Engineer: The target is the protein component of ribonuclease P from Mycoplasmatota, possibly just one domain of it: MKKRFRVKKSEQIEKIVHTRKMVKNPYFRLYKRENHDLPHFRFAVSVSKKYGKAHERNKVKRQIRAIVAAQTIRKSIDFLIVVSPQTKSLSFAAMQEALCSLLARHNIIEVS

The starting binder is a nanobody: EVQLVESGGGLVQAGGSLRLSCVASGIDFSRSLQAWYRQPPGNERDWVATIGRLFSDSADSVKGRFTVSRDNAKNTLYLQMNSLEPEDTATYYCWDKRNNIWGQGTLVTVSS

Predicted complex (target, then binder):
Amino acid sequence: MKKRFRVKKSEQIEKIVHTRKMVKNPYFRLYKRENHDLPHFRFAVSVSKKYGKAHERNKVKRQIRAIVAAQTIRKSIDFLIVVSPQTKSLSFAAMQEALCSLLARHNIIEVS
Amino acid sequence: EVQLVESGGGLVQAGGSLRLSCVASGIDFSRSLQAWYRQPPGNERDWVATIGRLFSDSADSVKGRFTVSRDNAKNTLYLQMNSLEPEDTATYYCWDKRNNIWGQGTLVTVSS
Repeated sequence: MKKRFRVKKSEQIEKIVHTRKMVKNPYFRLYKRENHDLPHFRFAVSVSKKYGKAHERNKVKRQIRAIVAAQTIRKSIDFLIVVSPQTKSLSFAAMQEALCSLLARHNIIEVS
Repeated sequence: EVQLVESGGGLVQAGGSLRLSCVASGIDFSRSLQAWYRQPPGNERDWVATIGRLFSDSADSVKGRFTVSRDNAKNTLYLQMNSLEPEDTATYYCWDKRNNIWGQGTLVTVSS
């Protein structure tokens, strides 16, 4: 995943959360913000310390970035993926299904 | 070729039930996510329910009334709709994530 597709500044993350355009399931909360000034998409992954140890948090971030990288995502969109501690019990395949269901539901995956 | 064909729509009185089917050809439902969406007259398409191998979920507005299921041997997605209300009136579409294709839709009309 190229770094230009990552949201790193806290003020930009706060803008995404403040839209209050959120969908969730037991494993993820997904916020989005339309940003017509962007020629592509950007996203961030948030994993609290309650999820697990640092290596576990880094592993789930890598898994989520891999799932996102495999999708066809709409342009001009910022989104934030917040990981529930329940996600730790999921296989990668189950995680992929749970996250992709929200990406589709929130119209982040481009549909022809 | 890959096709999705919905059926089972029709006119029903409030409080009634319908079962929608979506038959797929040329794809393996068991390796993808499928979803039901609906488009009320004059409105945007809304998410109804999603099902995969390891995950399913439905919209809060239909929980307890609608059940999504699938039969992988028949390559068929179902939506069981109980306790129908006039606001459930819409064209119902099935969608397959892996191929990013839609069916042509089936109309459900709920009269009071």

How does it sit?

Analyst: It lies along a target helix running through Ala93 to Arg105. Numbering is sequential along each chain, with no antibody scheme. The binder's CDR1 residue Leu33 rests on that helix, while its CDR2 backbone hydrogen-bonds to target Glu97. CDR3 reaches target Gln71 and the tail at Glu110, and framework aromatics meet target Ala104, Arg105 and Val111. Every structure and outcome here reflects a model's prediction of the interface rather than a laboratory measurement.

Engineer: Take G52I, with the starting design as the baseline. The binder's Gly52, in CDR2, only grazes target Glu97.

Analyst: That is expected to hurt badly. The model cannot place the mutant with confidence. A branched side chain probably crowds the helix, or distorts a loop that relies on glycine's flexibility.

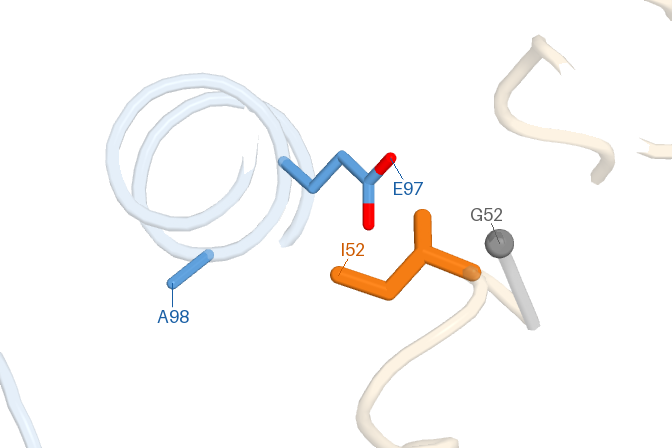
G52I near target Glu97 and Ala98, with the old residue in gray, the new one in orange and target residues in blue. Dashes in these pictures mark polar contacts in a single prediction; the description keeps to bonds found in a majority of the models.

Engineer: What about K97V in CDR3? The binder's Lys97 hydrogen-bonds to target Gln71 and lies against target Cys100.

Analyst: It is expected to hurt a great deal. Valine keeps the Cys100 contact but loses the bond to Gln71. New contacts with target Ile109 and Val111 appear elsewhere, while the binder's Phe55 loses its backbone bond to target Glu97. Lysine's long reach and polar tip may help hold the whole arrangement.

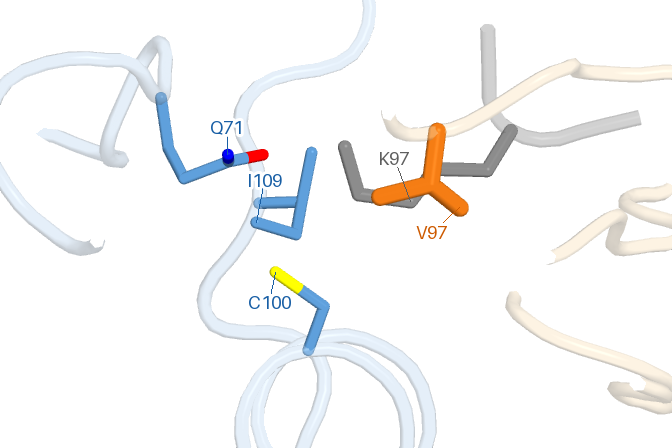
K97V with target Gln71, Cys100 and Ile109.

Engineer: And S58Y? The binder's Ser58, in CDR2, has no consistent contact with the target.

Analyst: This one is expected to hurt. Tyrosine finds no steady partner either, and the binder's Leu33 slips off target Ser101. Any effect is presumably indirect.

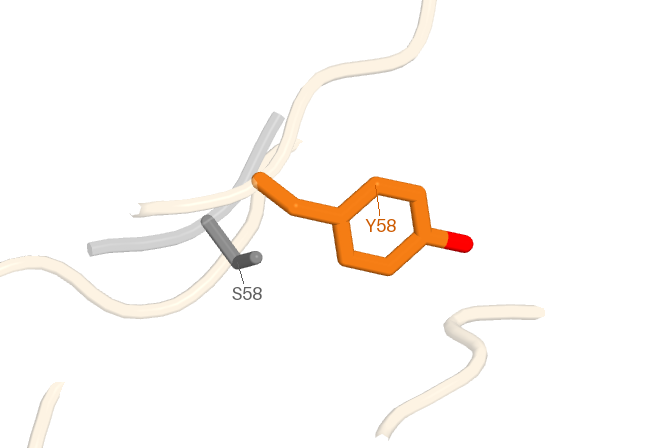
S58Y, with no target residue close enough to draw.

Engineer: R53H changes a CDR2 arginine whose backbone hydrogen-bonds to target Glu97. How does it fare?

Analyst: The substitution is expected to hurt severely. Histidine keeps that backbone bond, so the contacts don't explain the drop. Losing a positive charge near the glutamate is one possibility.

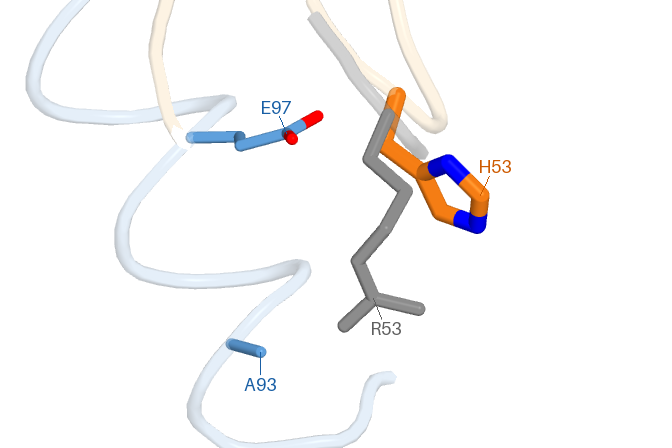
R53H beside target Ala93 and Glu97.

Engineer: In CDR3, the binder's Asn99 makes no steady target contact. What does N99A do?

Analyst: It is expected to help, and this mutant becomes the baseline. Alanine makes no lasting contact either, so the interface offers no direct explanation. It may favor a useful loop shape.

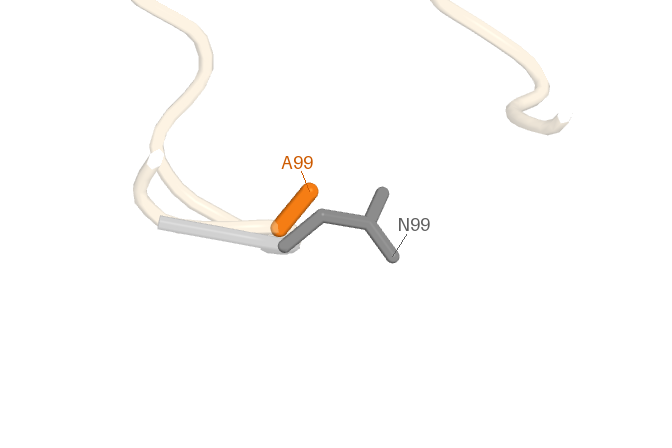
N99A, with no target residue near enough to show.

Engineer: With Ala99 in place, how does S58Y fare? The binder's Ser58 still has no regular partner.

Analyst: Here it is expected to hurt badly. Tyrosine again stays unengaged. The binder's Leu54 trades target Ala93 for Glu97, its Phe55 leaves target Asn25, and its Trp95 picks up target Ile109. The bulky ring may disturb CDR2 from outside the interface.

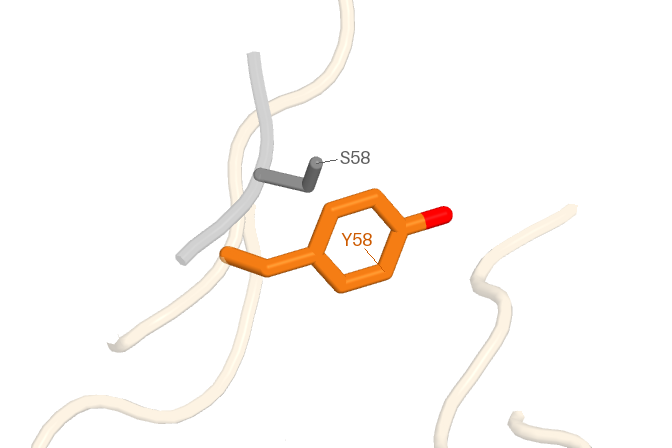
S58Y in the Ala99 design, with no target residue in drawing range.

Engineer: Consider L33Y in CDR1. The binder's Leu33 nestles against target Glu97, Cys100 and Ser101.

Analyst: Expect it to hurt heavily. No reliable binding arrangement emerges for the mutant. Leucine already sits against the helix, so a larger, rigid ring is probably hard to accommodate.

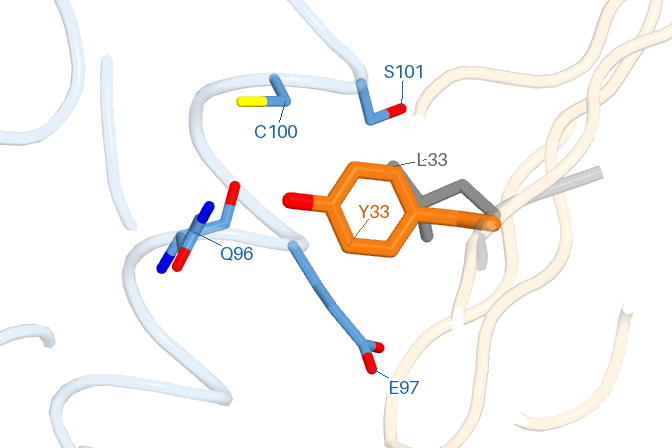
L33Y with target Gln96, Glu97, Cys100 and Ser101.

Engineer: What of D57E in CDR2? The binder's Asp57 forms a salt bridge with target Arg105 in the starting design, but in the baseline it only brushes Arg105 and Asn25.

Analyst: No real change is expected, so aspartate stays. Glutamate, one carbon longer, makes the salt bridge and hydrogen-bonds to target Ser101. The binder's Thr50 also bonds to Ser101, and its Asn100 to target Ser112. The cost of stripping water from polar groups may offset those gains.

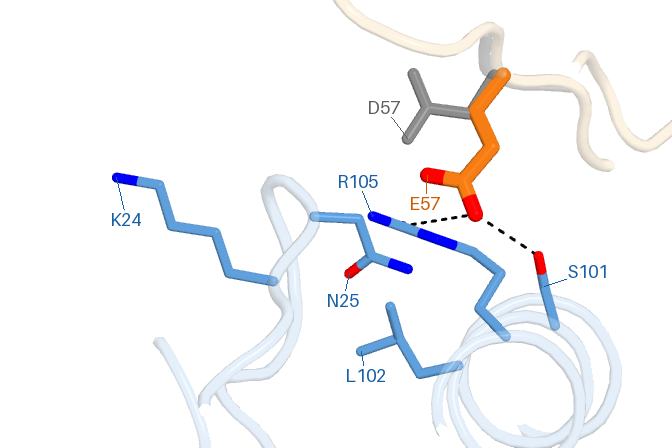
D57E among target Lys24, Asn25, Ser101 and Arg105.

Engineer: And D57Y, replacing that same lightly engaged aspartate?

Analyst: Tyrosine is expected to hurt greatly. The model settles on no trustworthy placement. The ring may be too bulky for the polar space between target Asn25 and Arg105.

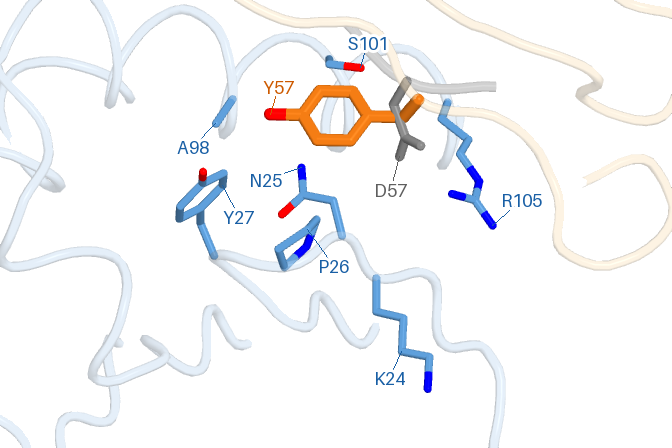
D57Y near target Lys24, Asn25, Tyr27 and Arg105.

Engineer: L54Y is also in CDR2. The binder's Leu54 covers target Ala93 and Ala94, and its backbone bonds to target Glu97.

Analyst: This substitution is expected to help, and it joins Ala99 in the baseline. Tyrosine keeps those contacts and also lies against Glu97, while the binder's Asn100 gains a backbone bond to target Ser112. The small alanines likely leave a shallow surface that a flat ring covers well.

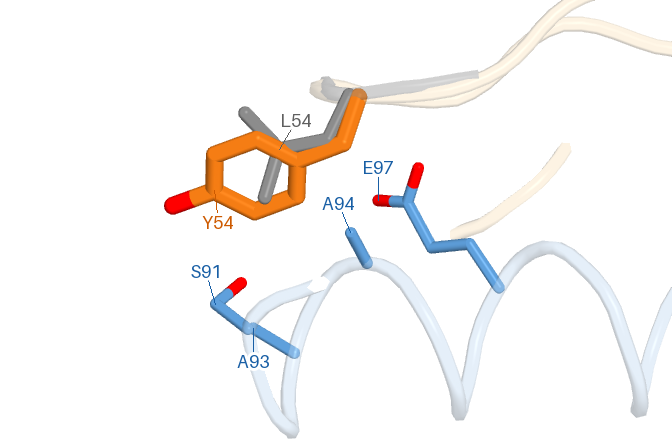
L54Y with target Ser91, Ala93, Ala94 and Glu97.

Engineer: How about R31K? The binder's Arg31, in CDR1, has no persistent target contact.

Analyst: It is expected to make little difference, and arginine stays. Lysine is equally unengaged and keeps the positive charge, which probably explains the tie.

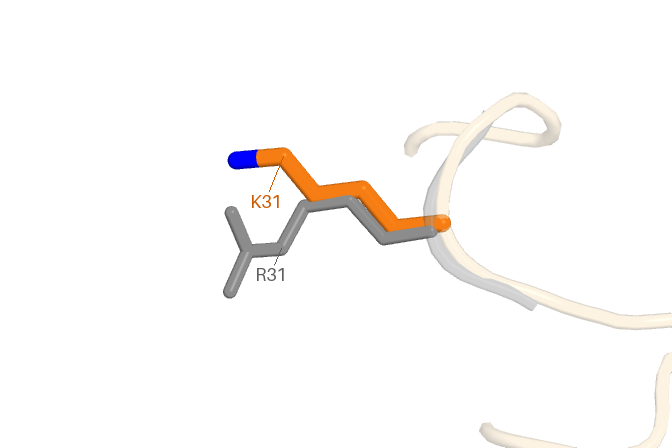
R31K, with no target residue close enough to include.

Engineer: S56K puts a charge into CDR2, where the binder's Ser56 has no steady hold on the target.

Analyst: The prediction is essentially unchanged, so serine remains. Lysine finds no regular partner and may simply point into solvent.

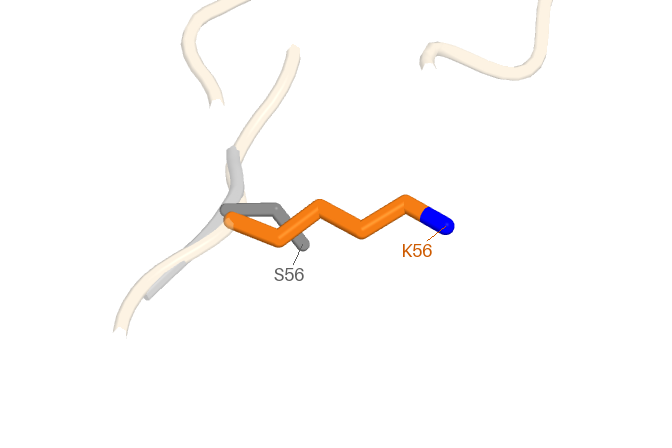
S56K, with no target residue near enough to draw.

Engineer: What happens with D57R? The binder's Asp57 now skims target Lys24, Asn25 and Arg105.

Analyst: Arginine is expected to hurt severely. The mutant has no convincing docked position. A large positive side chain beside target Lys24 and Arg105 plausibly brings both repulsion and crowding.

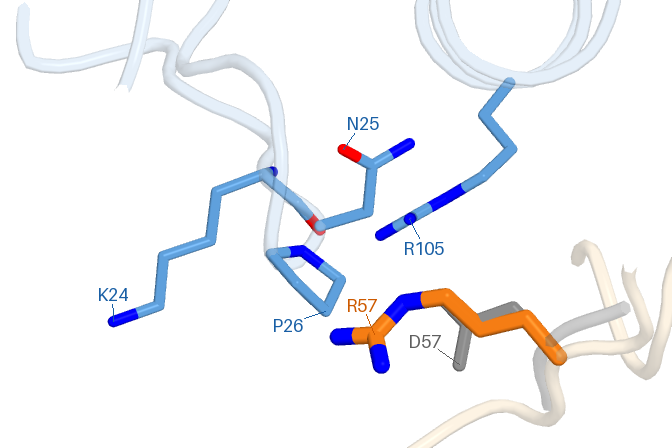
D57R overlaid on the baseline's pose, with target Lys24, Asn25, Pro26 and Arg105.

Engineer: Take L33Y on the baseline carrying Tyr54. The binder's Leu33 still sits against target Glu97, Cys100 and Ser101.

Analyst: It is expected to hurt. This time the tyrosine is placed, keeping those contacts and hydrogen-bonding to the backbone of Cys100 and Ser101. However, the binder's Thr50 and Phe55 lose Ser101, and Phe55 moves from target Asn25 toward Leu90 and Ala94. The ring seems to fit only by displacing its neighbors.

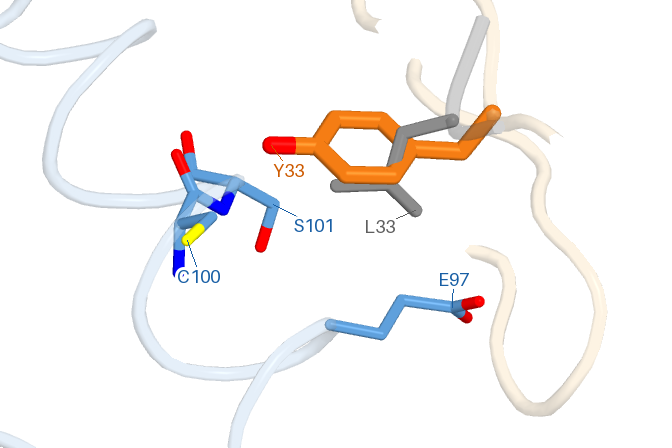
L33Y in the Tyr54 design, with target Glu97, Cys100 and Ser101.

Engineer: D57Q removes the charge from the binder's Asp57, on the fringe of target Lys24, Asn25 and Arg105. Does that matter?

Analyst: The expected result is about level, and aspartate is kept. Glutamine hydrogen-bonds to Arg105 and the Lys24 backbone, and leans on Asn25. Meanwhile the binder's Leu33, Thr50 and Phe55 lose target Cys100, Ser101 and Asn25, respectively. Gains and losses may cancel.

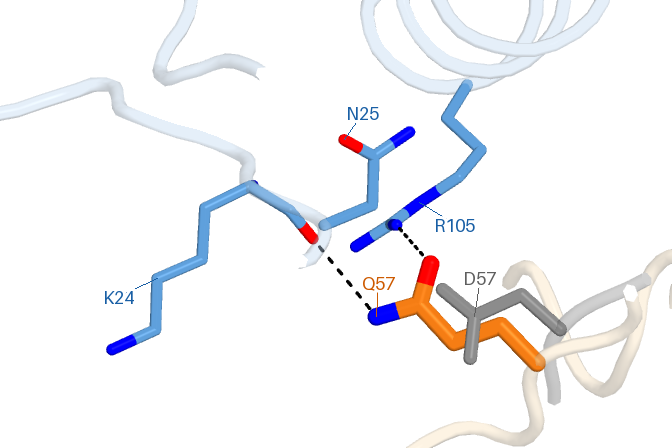
D57Q with target Lys24, Asn25 and Arg105.

Engineer: What about Y54R? The binder's Tyr54 spans target Ala93, Ala94 and Glu97, with a backbone bond to Glu97.

Analyst: That mutant is expected to hurt the interface. Arginine retains the backbone bond and the Ala94 contact, but loses the packing against Ala93 and Glu97 and forms no salt bridge. A flexible chain apparently covers this patch less well than a ring.

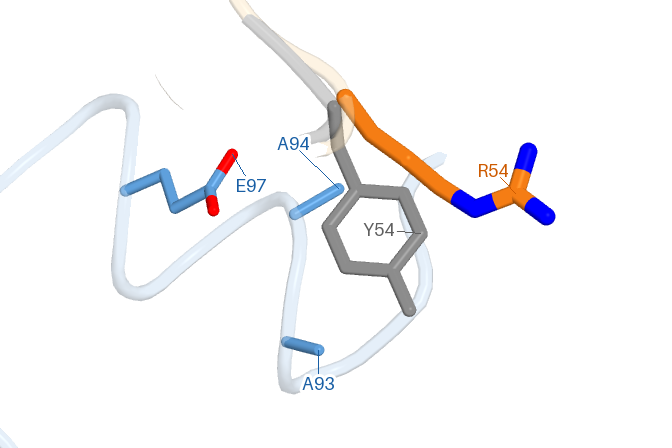
Y54R beside target Ala93, Ala94 and Glu97.

Engineer: And Y54H, replacing the same tyrosine over those alanines and Glu97?

Analyst: Histidine is expected to do about as well, so tyrosine stays. It preserves all of those contacts, including the backbone bond. This suggests that a flat ring matters more than tyrosine's hydroxyl.

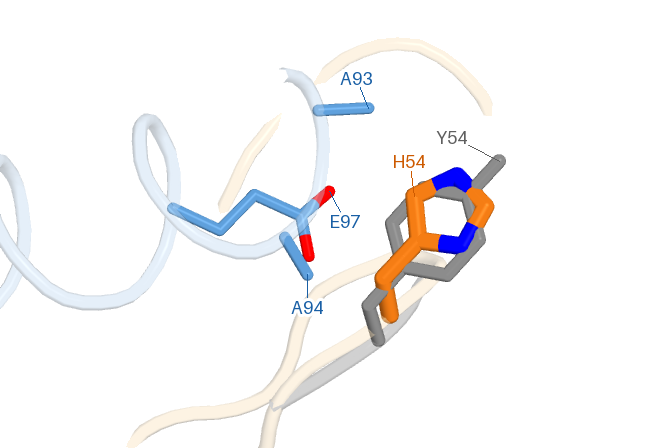
Y54H beside target Ala93, Ala94 and Glu97.

Engineer: D57N keeps the size of the binder's Asp57, which lightly touches target Lys24, Asn25 and Arg105. What is the verdict?

Analyst: It is expected to hurt. Asparagine merely grazes Arg105, and the binder's Phe55 shifts from target Asn25 and Ser101 toward Ala94. It has neither aspartate's charge nor glutamine's reach, and this site may need at least one of them.

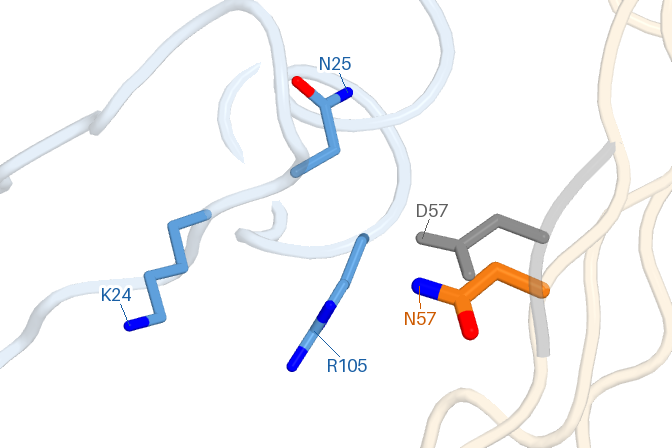
D57N with target Lys24, Asn25 and Arg105.

Engineer: Consider F55N in CDR2. The binder's Phe55 fits among target Asn25, Tyr27, Glu97, Ala98 and Ser101, and its backbone bonds to Glu97.

Analyst: Asparagine is expected to hurt here. Only the backbone bond survives at this position, although the binder's Trp95 gains target Ile109 and Val111. A small polar group probably cannot fill the space the ring occupies beside the helix.

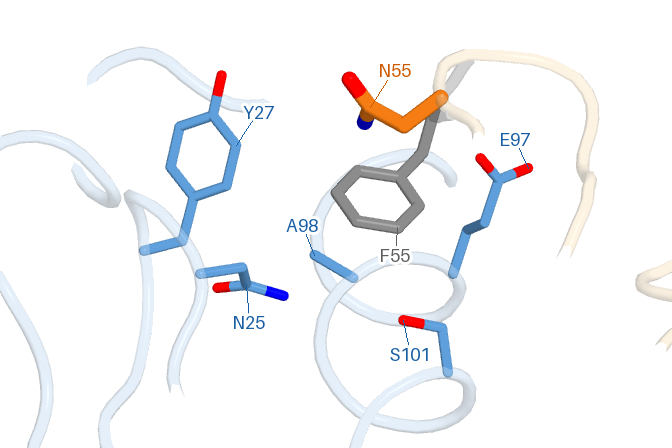
F55N among target Asn25, Tyr27, Glu97, Ala98 and Ser101.

Engineer: Which design comes out best overall?

Analyst: The one carrying L54Y and N99A. Its interface is confidently modelled, and it is predicted to improve on the start. Its sequence is: EVQLVESGGGLVQAGGSLRLSCVASGIDFSRSLQAWYRQPPGNERDWVATIGRYFSDSADSVKGRFTVSRDNAKNTLYLQMNSLEPEDTATYYCWDKRANIWGQGTLVTVSS

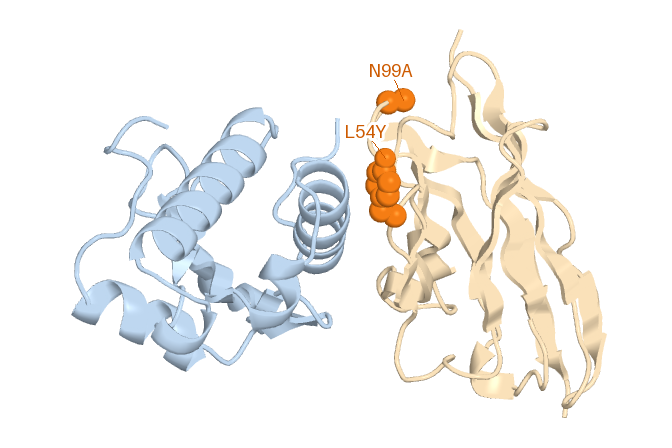
The whole final complex, with the target in pale blue, the binder in pale orange and the side chains that differ from the start as orange spheres.

Engineer: So what does this target want from a binder?

Analyst: The predictions favor a close fit along the helix, with the backbone of binder residues 53 to 55 bonding to target Glu97. In the binder, they favor a flat ring at 54, tyrosine or histidine, over the target's alanines, and phenylalanine at 55 beside target Tyr27. They prefer leucine at 33, glycine at 52, arginine at 53 and a lysine at 97 that reaches target Gln71. Alanine is favored over asparagine at 99, without a steady contact. The binder's Trp47, Thr50, Trp95, Asn100 and Trp102 complete the interface, though their alternatives are untested.

Near target Arg105, binder position 57 accepts aspartate, glutamate or glutamine. The predictions argue against arginine, tyrosine or asparagine there, against added bulk at 33, 52 or 58, and against arginine at 54 or asparagine at 55. Extra hydrogen bonds alone do not earn a better prediction, especially when neighboring residues lose their packing.